Interviewer: How does a minibinder grip a surface crowded with lysines and arginines, whose flexible chains are greasy along the stem and positive at the tip? That is the problem posed by this HMA domain-containing protein from rice (Oryza).

The target is: MGILVISADLKCCRCKEKLSKILCSLRDKYGIEKTEYEDKDDRVIVRGNFPTDKLRSVIWCKAGRKLIRDIAVVDVWPPPKKPETAGGTTPAPAVANPSARRNGRRYAAQS

The 94-residue starting binder is: SKLNKKRFDQIDEWMDGALDLLNAVDDFLDEVLEEGKKESLSLYYKVDDIYNFFLDNFIFDDEDKEYSEKEFKKFVKQFEKQQKLKDEFLRILN

Backbone model:
């Protein structure tokens, strides 16, 4: 079960509409099970049984920096307020910063 | 301002159409075998370039944005390329 937390300007009605169209177009292909729009907090929570790194990359390619501020892969959401034991999850930002590559198009050497 | 509204609606529709075409080619790439993959991937990147032109240059959250005649002609040129690529895709599906 994967969870993506997308930061985006959801107070912009047309921005939300464009982002929603993108996420809807990916729903069946990637097995997105739930999409939660938290307009007040400028967040979209995407849950499902999908390859998280692949879906994050595809969302970046289709939405770009004009629609999305950031996409985080998380193990749990909402975050626990106070972890009562030292059982921290290994943070899995394994691809440290693919943003420049994932925000832009991958170009073959042909213009 | 009626002209601006018309142009906004046109570009908005063309951007949505570019995304729809990009998604259709992407879905086809998942189905195509190795023999057809190179041509379909080339088509994917060409459509991706057009969609990203719209994404980068269309201010979709400002219906009152005035595009110069030069700017609007660039959008029209991209739409014409989009239609040619759509025709090319339909031939591949044949």
């Amino acid at each position: 079960m994967g969870i993506l937390v997308i930061s985006a300007d959801l107070k912009c009605c047309r921005c939300k509409e464009k982002l929603s169209k993108i996420l809807c177009s990916l729903r069946d292909k990637y097995g997105i099970e739930k999409t939660e729009y938290e307009d007040k907090d400028d967040r979209v929570i995407v849950r499902g049984n999908f390859p998280t790194d692949k879906l994050r990359s595809v969302i970046w390619c289709k939405a770009g920096r004009k629609l999305i501020r950031d996409i985080a892969v998380v193990d749990v959401w909402p975050p626990p307020k106070k972890p009562e034991t030292a059982g921290g999850t290994t943070p899995a930002p394994a691809v440290a910063n693919p943003s420049a590559r994932r925000n832009g198009r991958r170009y073959a050497a042909q213009s | 301002s009626k002209l601006n509204k018309k142009r906004f609606d046109q570009i908005d529709e063309w951007m949505d159409g570019a995304l729809d075409l990009l998604n259709a080619v992407d879905d086809f790439l998942d189905e195509v075998l190795e023999e057809g993959k190179k041509e379909s991937l080339s088509l994917y990147y060409k459509v991706d370039d057009i969609y990203n032109f719209f994404l980068d240059n269309f201010i979709f959250d400002d219906e009152d944005k005035e595009y110069s005649e030069k700017e609007f002609k660039k959008f029209v040129k991209q739409f014409e390329k989009q239609q040619k690529l759509k025709d090319e895709f339909l031939r591949i599906l044949n």

Designer: Acidic side chains can pair with the tips, and nonpolar ones can lie along the stems. Every structure here, and every gain, loss or tie, is computed rather than measured.

Interviewer: With that binder as the reference, what do Tyr51→Val and Leu55→Gln do in helix 2?

Designer: The design is predicted to bind far worse, with no reliable pose. Tyr51 rests on target Lys62 and hydrogen-bonds to its backbone, a bond valine's side chain cannot make. Leu55 bonds to target Lys66 through its backbone, so glutamine's effect is less clear.

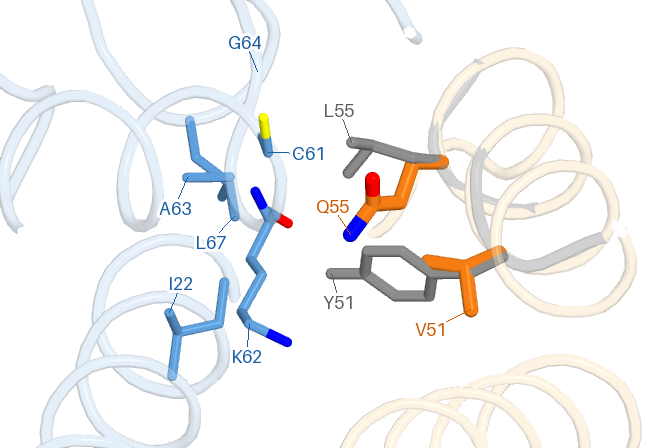
Leu55→Gln and Tyr51→Val overlaid near target Lys62 and Leu67, with old side chains gray, new ones orange and the target blue. Dashes in these pictures mark polar contacts in a single prediction; the discussion ignores those that don't recur across predictions.

Interviewer: And Phe8→Tyr with Met15→Phe, in helix 1?

Designer: Predicted binding is much worse, and the placement is uncertain. In the reference, Phe8 leans on target Arg14 and Met15 grazes Lys18. A rigid ring may fit poorly where flexible methionine sits.

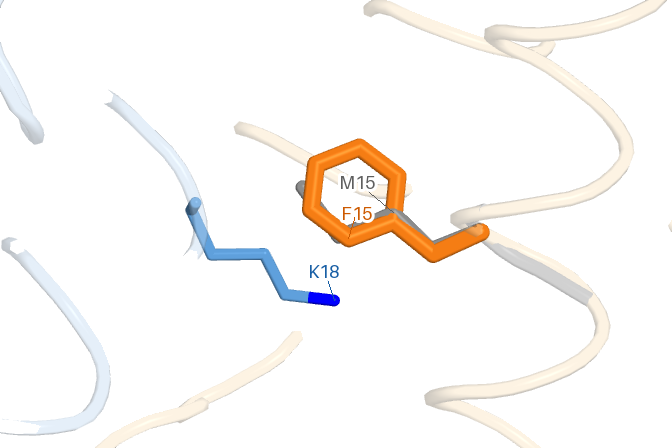
Met15→Phe overlaid beside target Lys18.

Interviewer: What about Met15→Glu, Asp16→Trp and Leu55→Lys?

Designer: They are predicted to bind far worse. Glu15 gains a salt bridge to target Lys18, and Lys55 bonds to the target's Cys61 backbone. But Trp16 trades a Lys18 salt bridge for packing, binder Asp12 loses its own, and Leu19 and Phe60 shed contacts. The new bonds apparently fail to compensate.

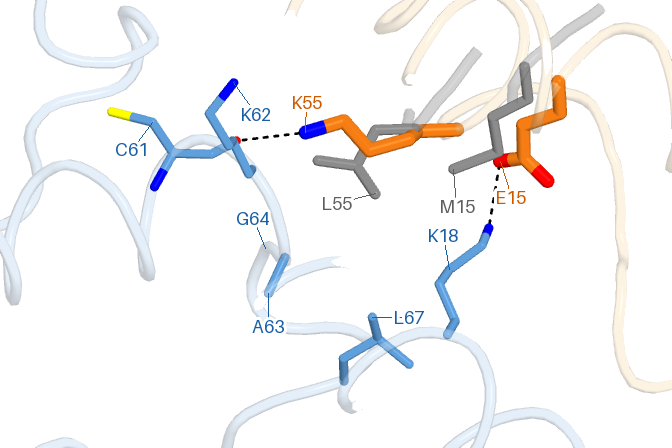
Leu55→Lys and Met15→Glu near target Lys18, Cys61 and Leu67.

Interviewer: How about Lys38→Glu in helix 2 and Gln82→Met in helix 3?

Designer: This design is predicted to bind better and becomes the reference. Neither position holds a target contact before or after, though binder Leu19 now reaches target Ile22. A more negative binder may suit this positive surface, but the contacts leave the cause open.

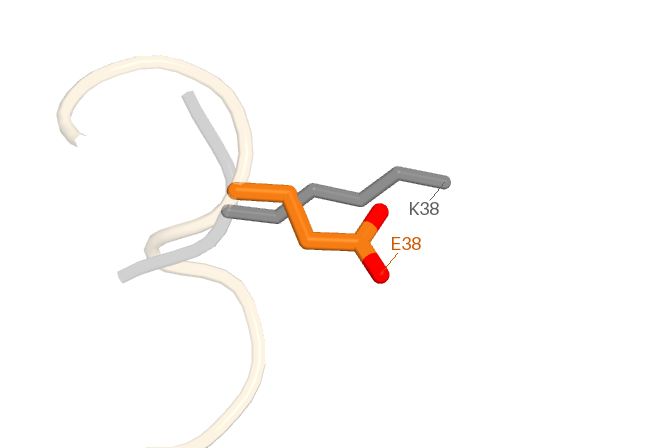
Lys38→Glu, with the old binder overlaid on the new pose and no target residue nearby.

Interviewer: What comes of Asp49→Asn in helix 2 and Phe60→Tyr in the following loop?

Designer: Much worse binding is predicted. Neutral Asn49 gives up a salt bridge to target Arg102. Tyr60 keeps phenylalanine's contacts with target Lys18, Lys66 and Leu67 but loses Cys15, perhaps because a hydroxyl suits that spot poorly.

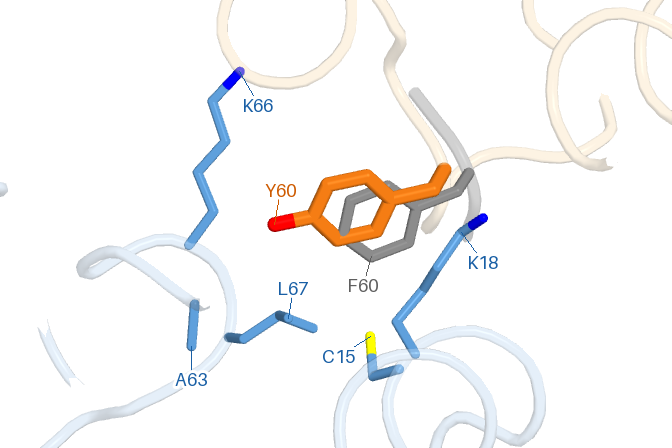
Phe60→Tyr among target Cys15, Lys18, Lys66 and Leu67.

Interviewer: And Asp16→Glu with Asp56→Gln?

Designer: The pair is predicted to bind far worse. Glu16 keeps the charge but loses the bridge to target Lys18, and binder Asp20 lets go of target Lys21, suggesting that length matters. Gln56 retains the backbone bond to target Lys66 but drops a bridge to Arg101.

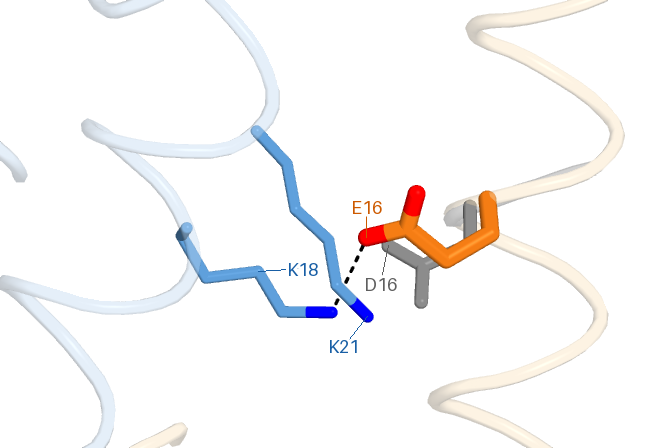
Asp16→Glu beside target Lys18 and Lys21.

Interviewer: What about the loop swaps Lys37→Asp and Asp62→Asn, plus Lys73→Glu in helix 3?

Designer: Predicted binding is better, so all three enter the reference. None has a lasting target contact in either form. Elsewhere, Asp12 settles against target Arg14, and Leu55 against target Lys66 and Leu67. The net charge again turns more negative, which could help indirectly.

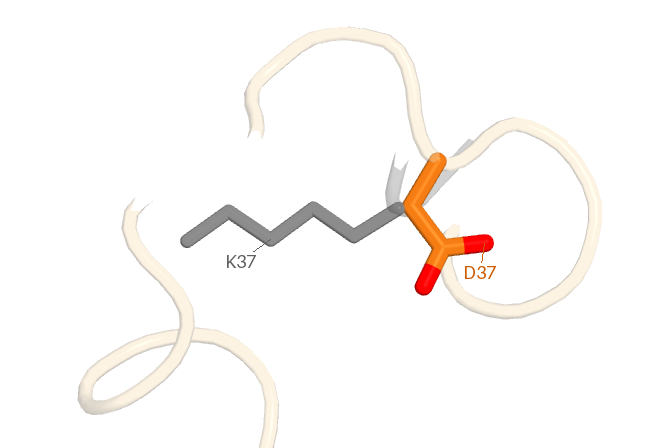
Lys37→Asp, with no target residue close enough to draw.

Interviewer: How do Asp16→Glu, Asp20→Trp and Tyr51→Thr fare?

Designer: They are predicted to bind much worse, in a different pose. Glu16 leaves target Lys18 and Lys21 for Arg106, Trp20 forfeits the Lys21 salt bridge, and little Thr51 only brushes target Lys62. Several anchors go at once, so blame is hard to divide.

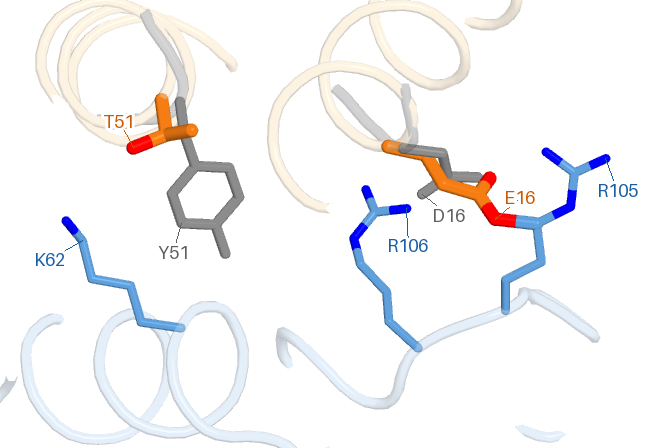
Asp16→Glu and Tyr51→Thr near target Lys62 and Arg106, with the old binder overlaid on the new pose.

Interviewer: And Asp26→Pro with Leu29→Phe, in helix 1?

Designer: Far worse binding is expected, without a dependable pose. Asp26 pairs with target Lys29 and Arg105, while binder Leu29 just skims Arg105. Proline removes the charge and probably distorts the helix.

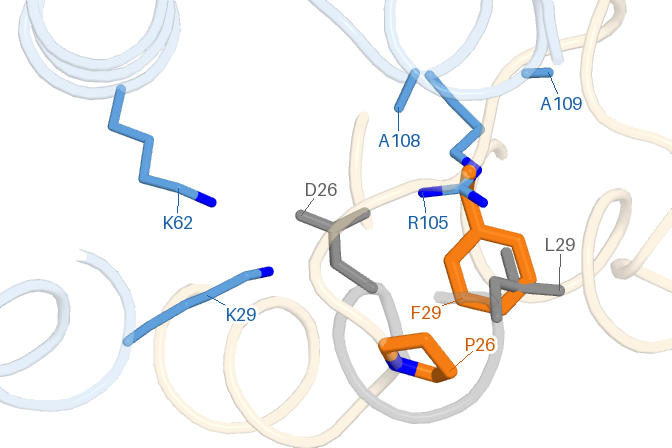
Asp26→Pro and Leu29→Phe overlaid near target Lys29 and Arg105.

Interviewer: What of Asp9→Glu in helix 1 and the loop swap Phe58→Arg?

Designer: This design is predicted to bind much worse and finds no clear placement. Asp9 hardly meets target Arg14, while Phe58 makes a backbone bond to target Lys66. Arginine may disturb the loop or be repelled by the target's charge.

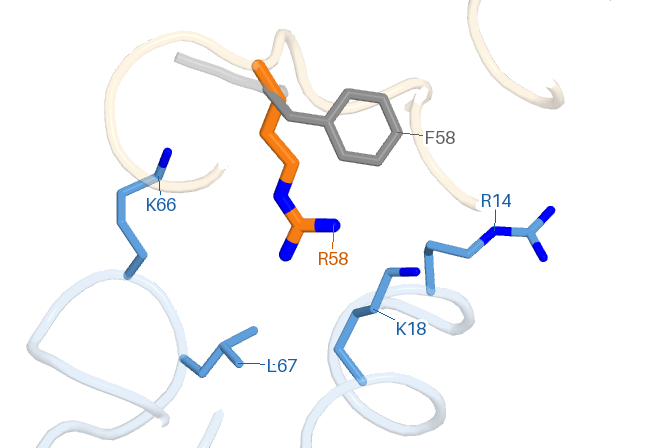
Phe58→Arg overlaid near target Arg14, Lys18, Lys66 and Leu67.

Interviewer: How about Asp26→Glu with the loop swap Lys65→Ala?

Designer: Better binding is predicted, making this the reference. The pose shifts, and the longer Glu26 pairs with target Lys62 instead of Lys29 and Arg105. Binder Asp30 and Tyr44 also release Arg105, and Leu55 stops packing against target Lys66. Position 65 stays out of contact but sheds a positive charge, so either swap could contribute.

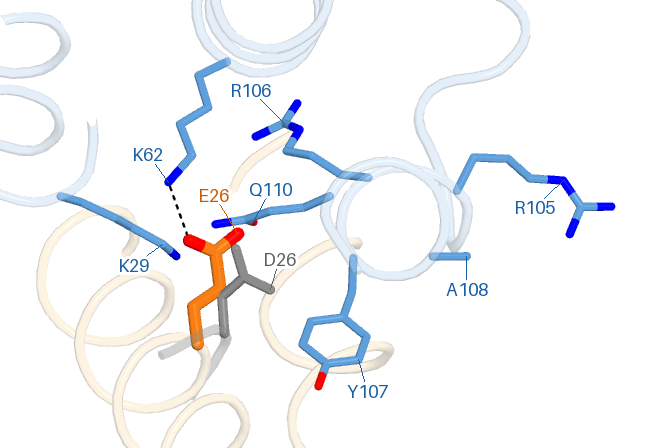
Asp26→Glu near target Lys29, Lys62 and Arg105.

Interviewer: And Asp12→Met with Asp56→Val?

Designer: Predicted binding is far worse, and no convincing complex forms. Asp12 bridges both target Arg14 and Lys18, which neutral methionine cannot do. Valine also removes an acid where the binder's backbone bonds to target Lys66.

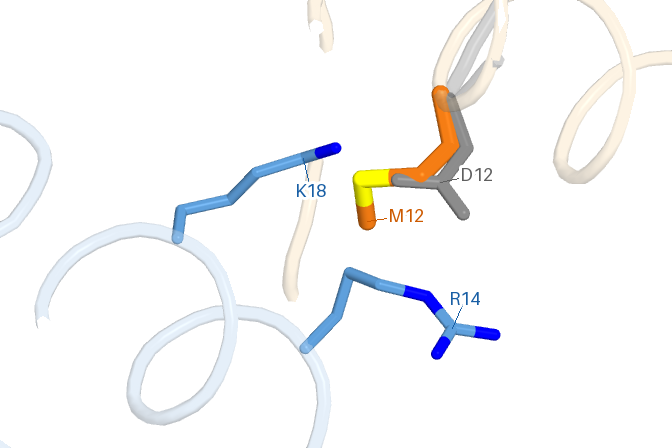
Asp12→Met overlaid beside target Arg14 and Lys18.

Interviewer: What do Leu19→Gln, Asn23→His and Phe58→Gln give?

Designer: Much worse predicted binding, with the pose unresolved. Leu19 lies against target Lys21 and Ile22, and Asn23 hydrogen-bonds to target Ser25 and Lys62. Polar glutamine and bulkier histidine may spoil those fits, while Gln58 could unsettle the loop bonded to target Lys66.

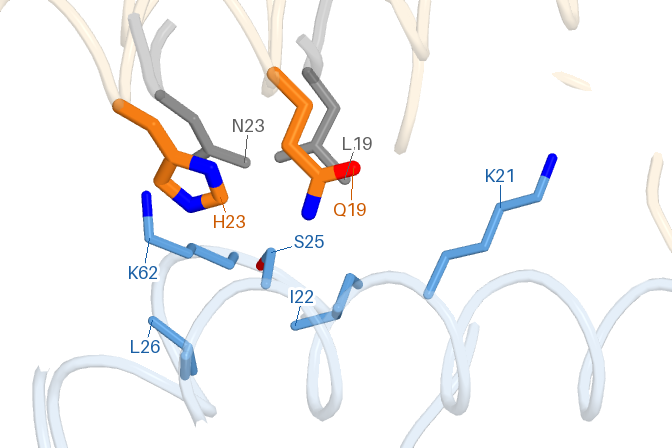
Leu19→Gln and Asn23→His near target Lys21, Ile22, Ser25 and Lys62.

Interviewer: And Asp20→Val, Tyr44→Val and Tyr51→Gln?

Designer: Together they are predicted to bind far worse. Val20 loses the bridge to target Lys21, although binder Asp16 picks one up. Val44 no longer covers target Arg106 and Tyr107. Gln51 preserves the bond to the target's Lys62 backbone but not the packing, hinting that the ring matters too.

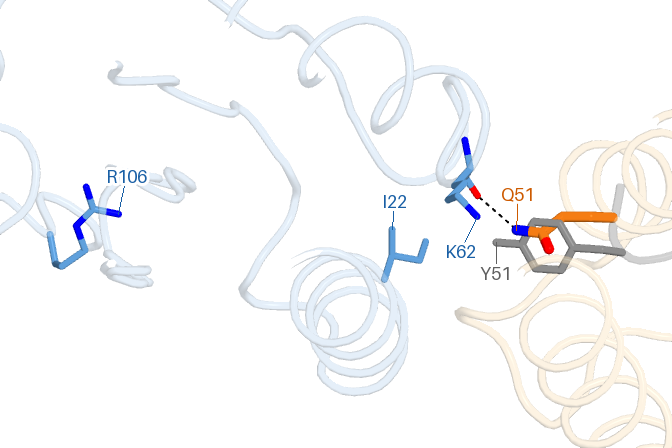
Tyr51→Gln near target Ile22, Lys62 and Arg106.

Interviewer: What about Asp12→Thr with Leu55→Phe?

Designer: The prediction is much worse binding, with no trustworthy pose. Threonine cannot replace the salt bridges to target Arg14 and Lys18. Leu55 nestles against target Ala63 and Leu67, where phenylalanine may be too large.

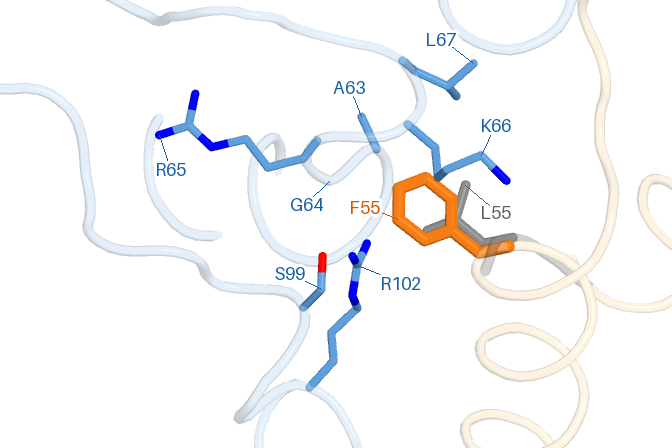
Leu55→Phe overlaid near target Ala63, Lys66 and Leu67.

Interviewer: And Asn23→Ser, Glu26→Asp and Asp48→Arg?

Designer: This design is predicted to bind far worse, and its pose moves. Ser23 loses the hydrogen bonds to target Ser25 and Lys62, and Asp26 loses the Lys62 bridge, though aspartate serves in earlier references. In helix 2, Arg48 adds positive charge and gives up a faint contact with target Asn103 and Gly104.

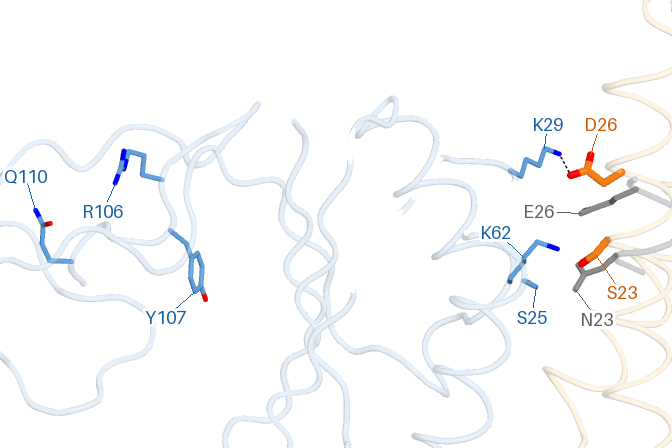
Glu26→Asp and Asn23→Ser near target Ser25, Lys29 and Lys62.

Interviewer: Which design comes out best?

Designer: The one carrying Asp26→Glu, Lys37→Asp, Lys38→Glu, Asp62→Asn, Lys65→Ala, Lys73→Glu and Gln82→Met. It is predicted to bind far better than the start, with a confidently modelled interface.

Its sequence is: SKLNKKRFDQIDEWMDGALDLLNAVEDFLDEVLEEGDEESLSLYYKVDDIYNFFLDNFIFDNEDAEYSEKEFEKFVKQFEKMQKLKDEFLRILN

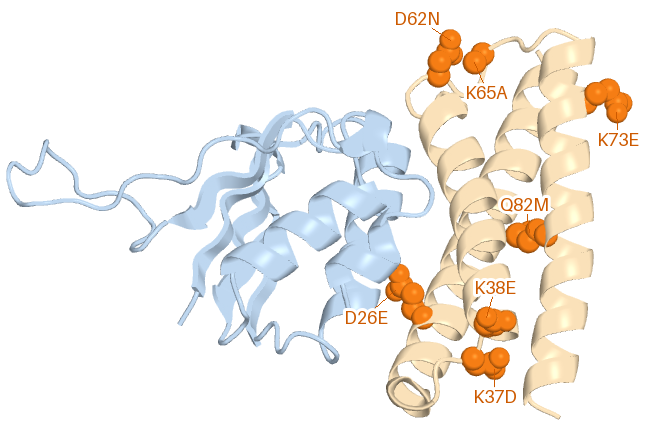
The final complex, with the target pale blue, the binder pale orange and side chains changed from the start as orange spheres.

Interviewer: So what does this target want from a binder?

Designer: The predictions favor an acidic face on helix 1: Asp12, Asp16, Asp20, Glu26 and Asp30 meet target Arg14, Lys18, Lys21, Lys62 and Lys29, with Asn23 hydrogen-bonding in between. They favor leucines at binder positions 19 and 55 against target Ile22 and Leu67, and rings at Phe8, Tyr44, Tyr51 and Phe60 against lysines and arginines. The binder's backbone at 55, 56 and 58 holds target Lys66.

Every improved design also loses a lysine away from the interface. Avoid neutralizing the contacting acids, lengthening Asp16, shrinking the tyrosines, adding positive charge near the site or putting proline in helix 1. Since the swaps always come in groups, each of these single-position lessons remains an inference.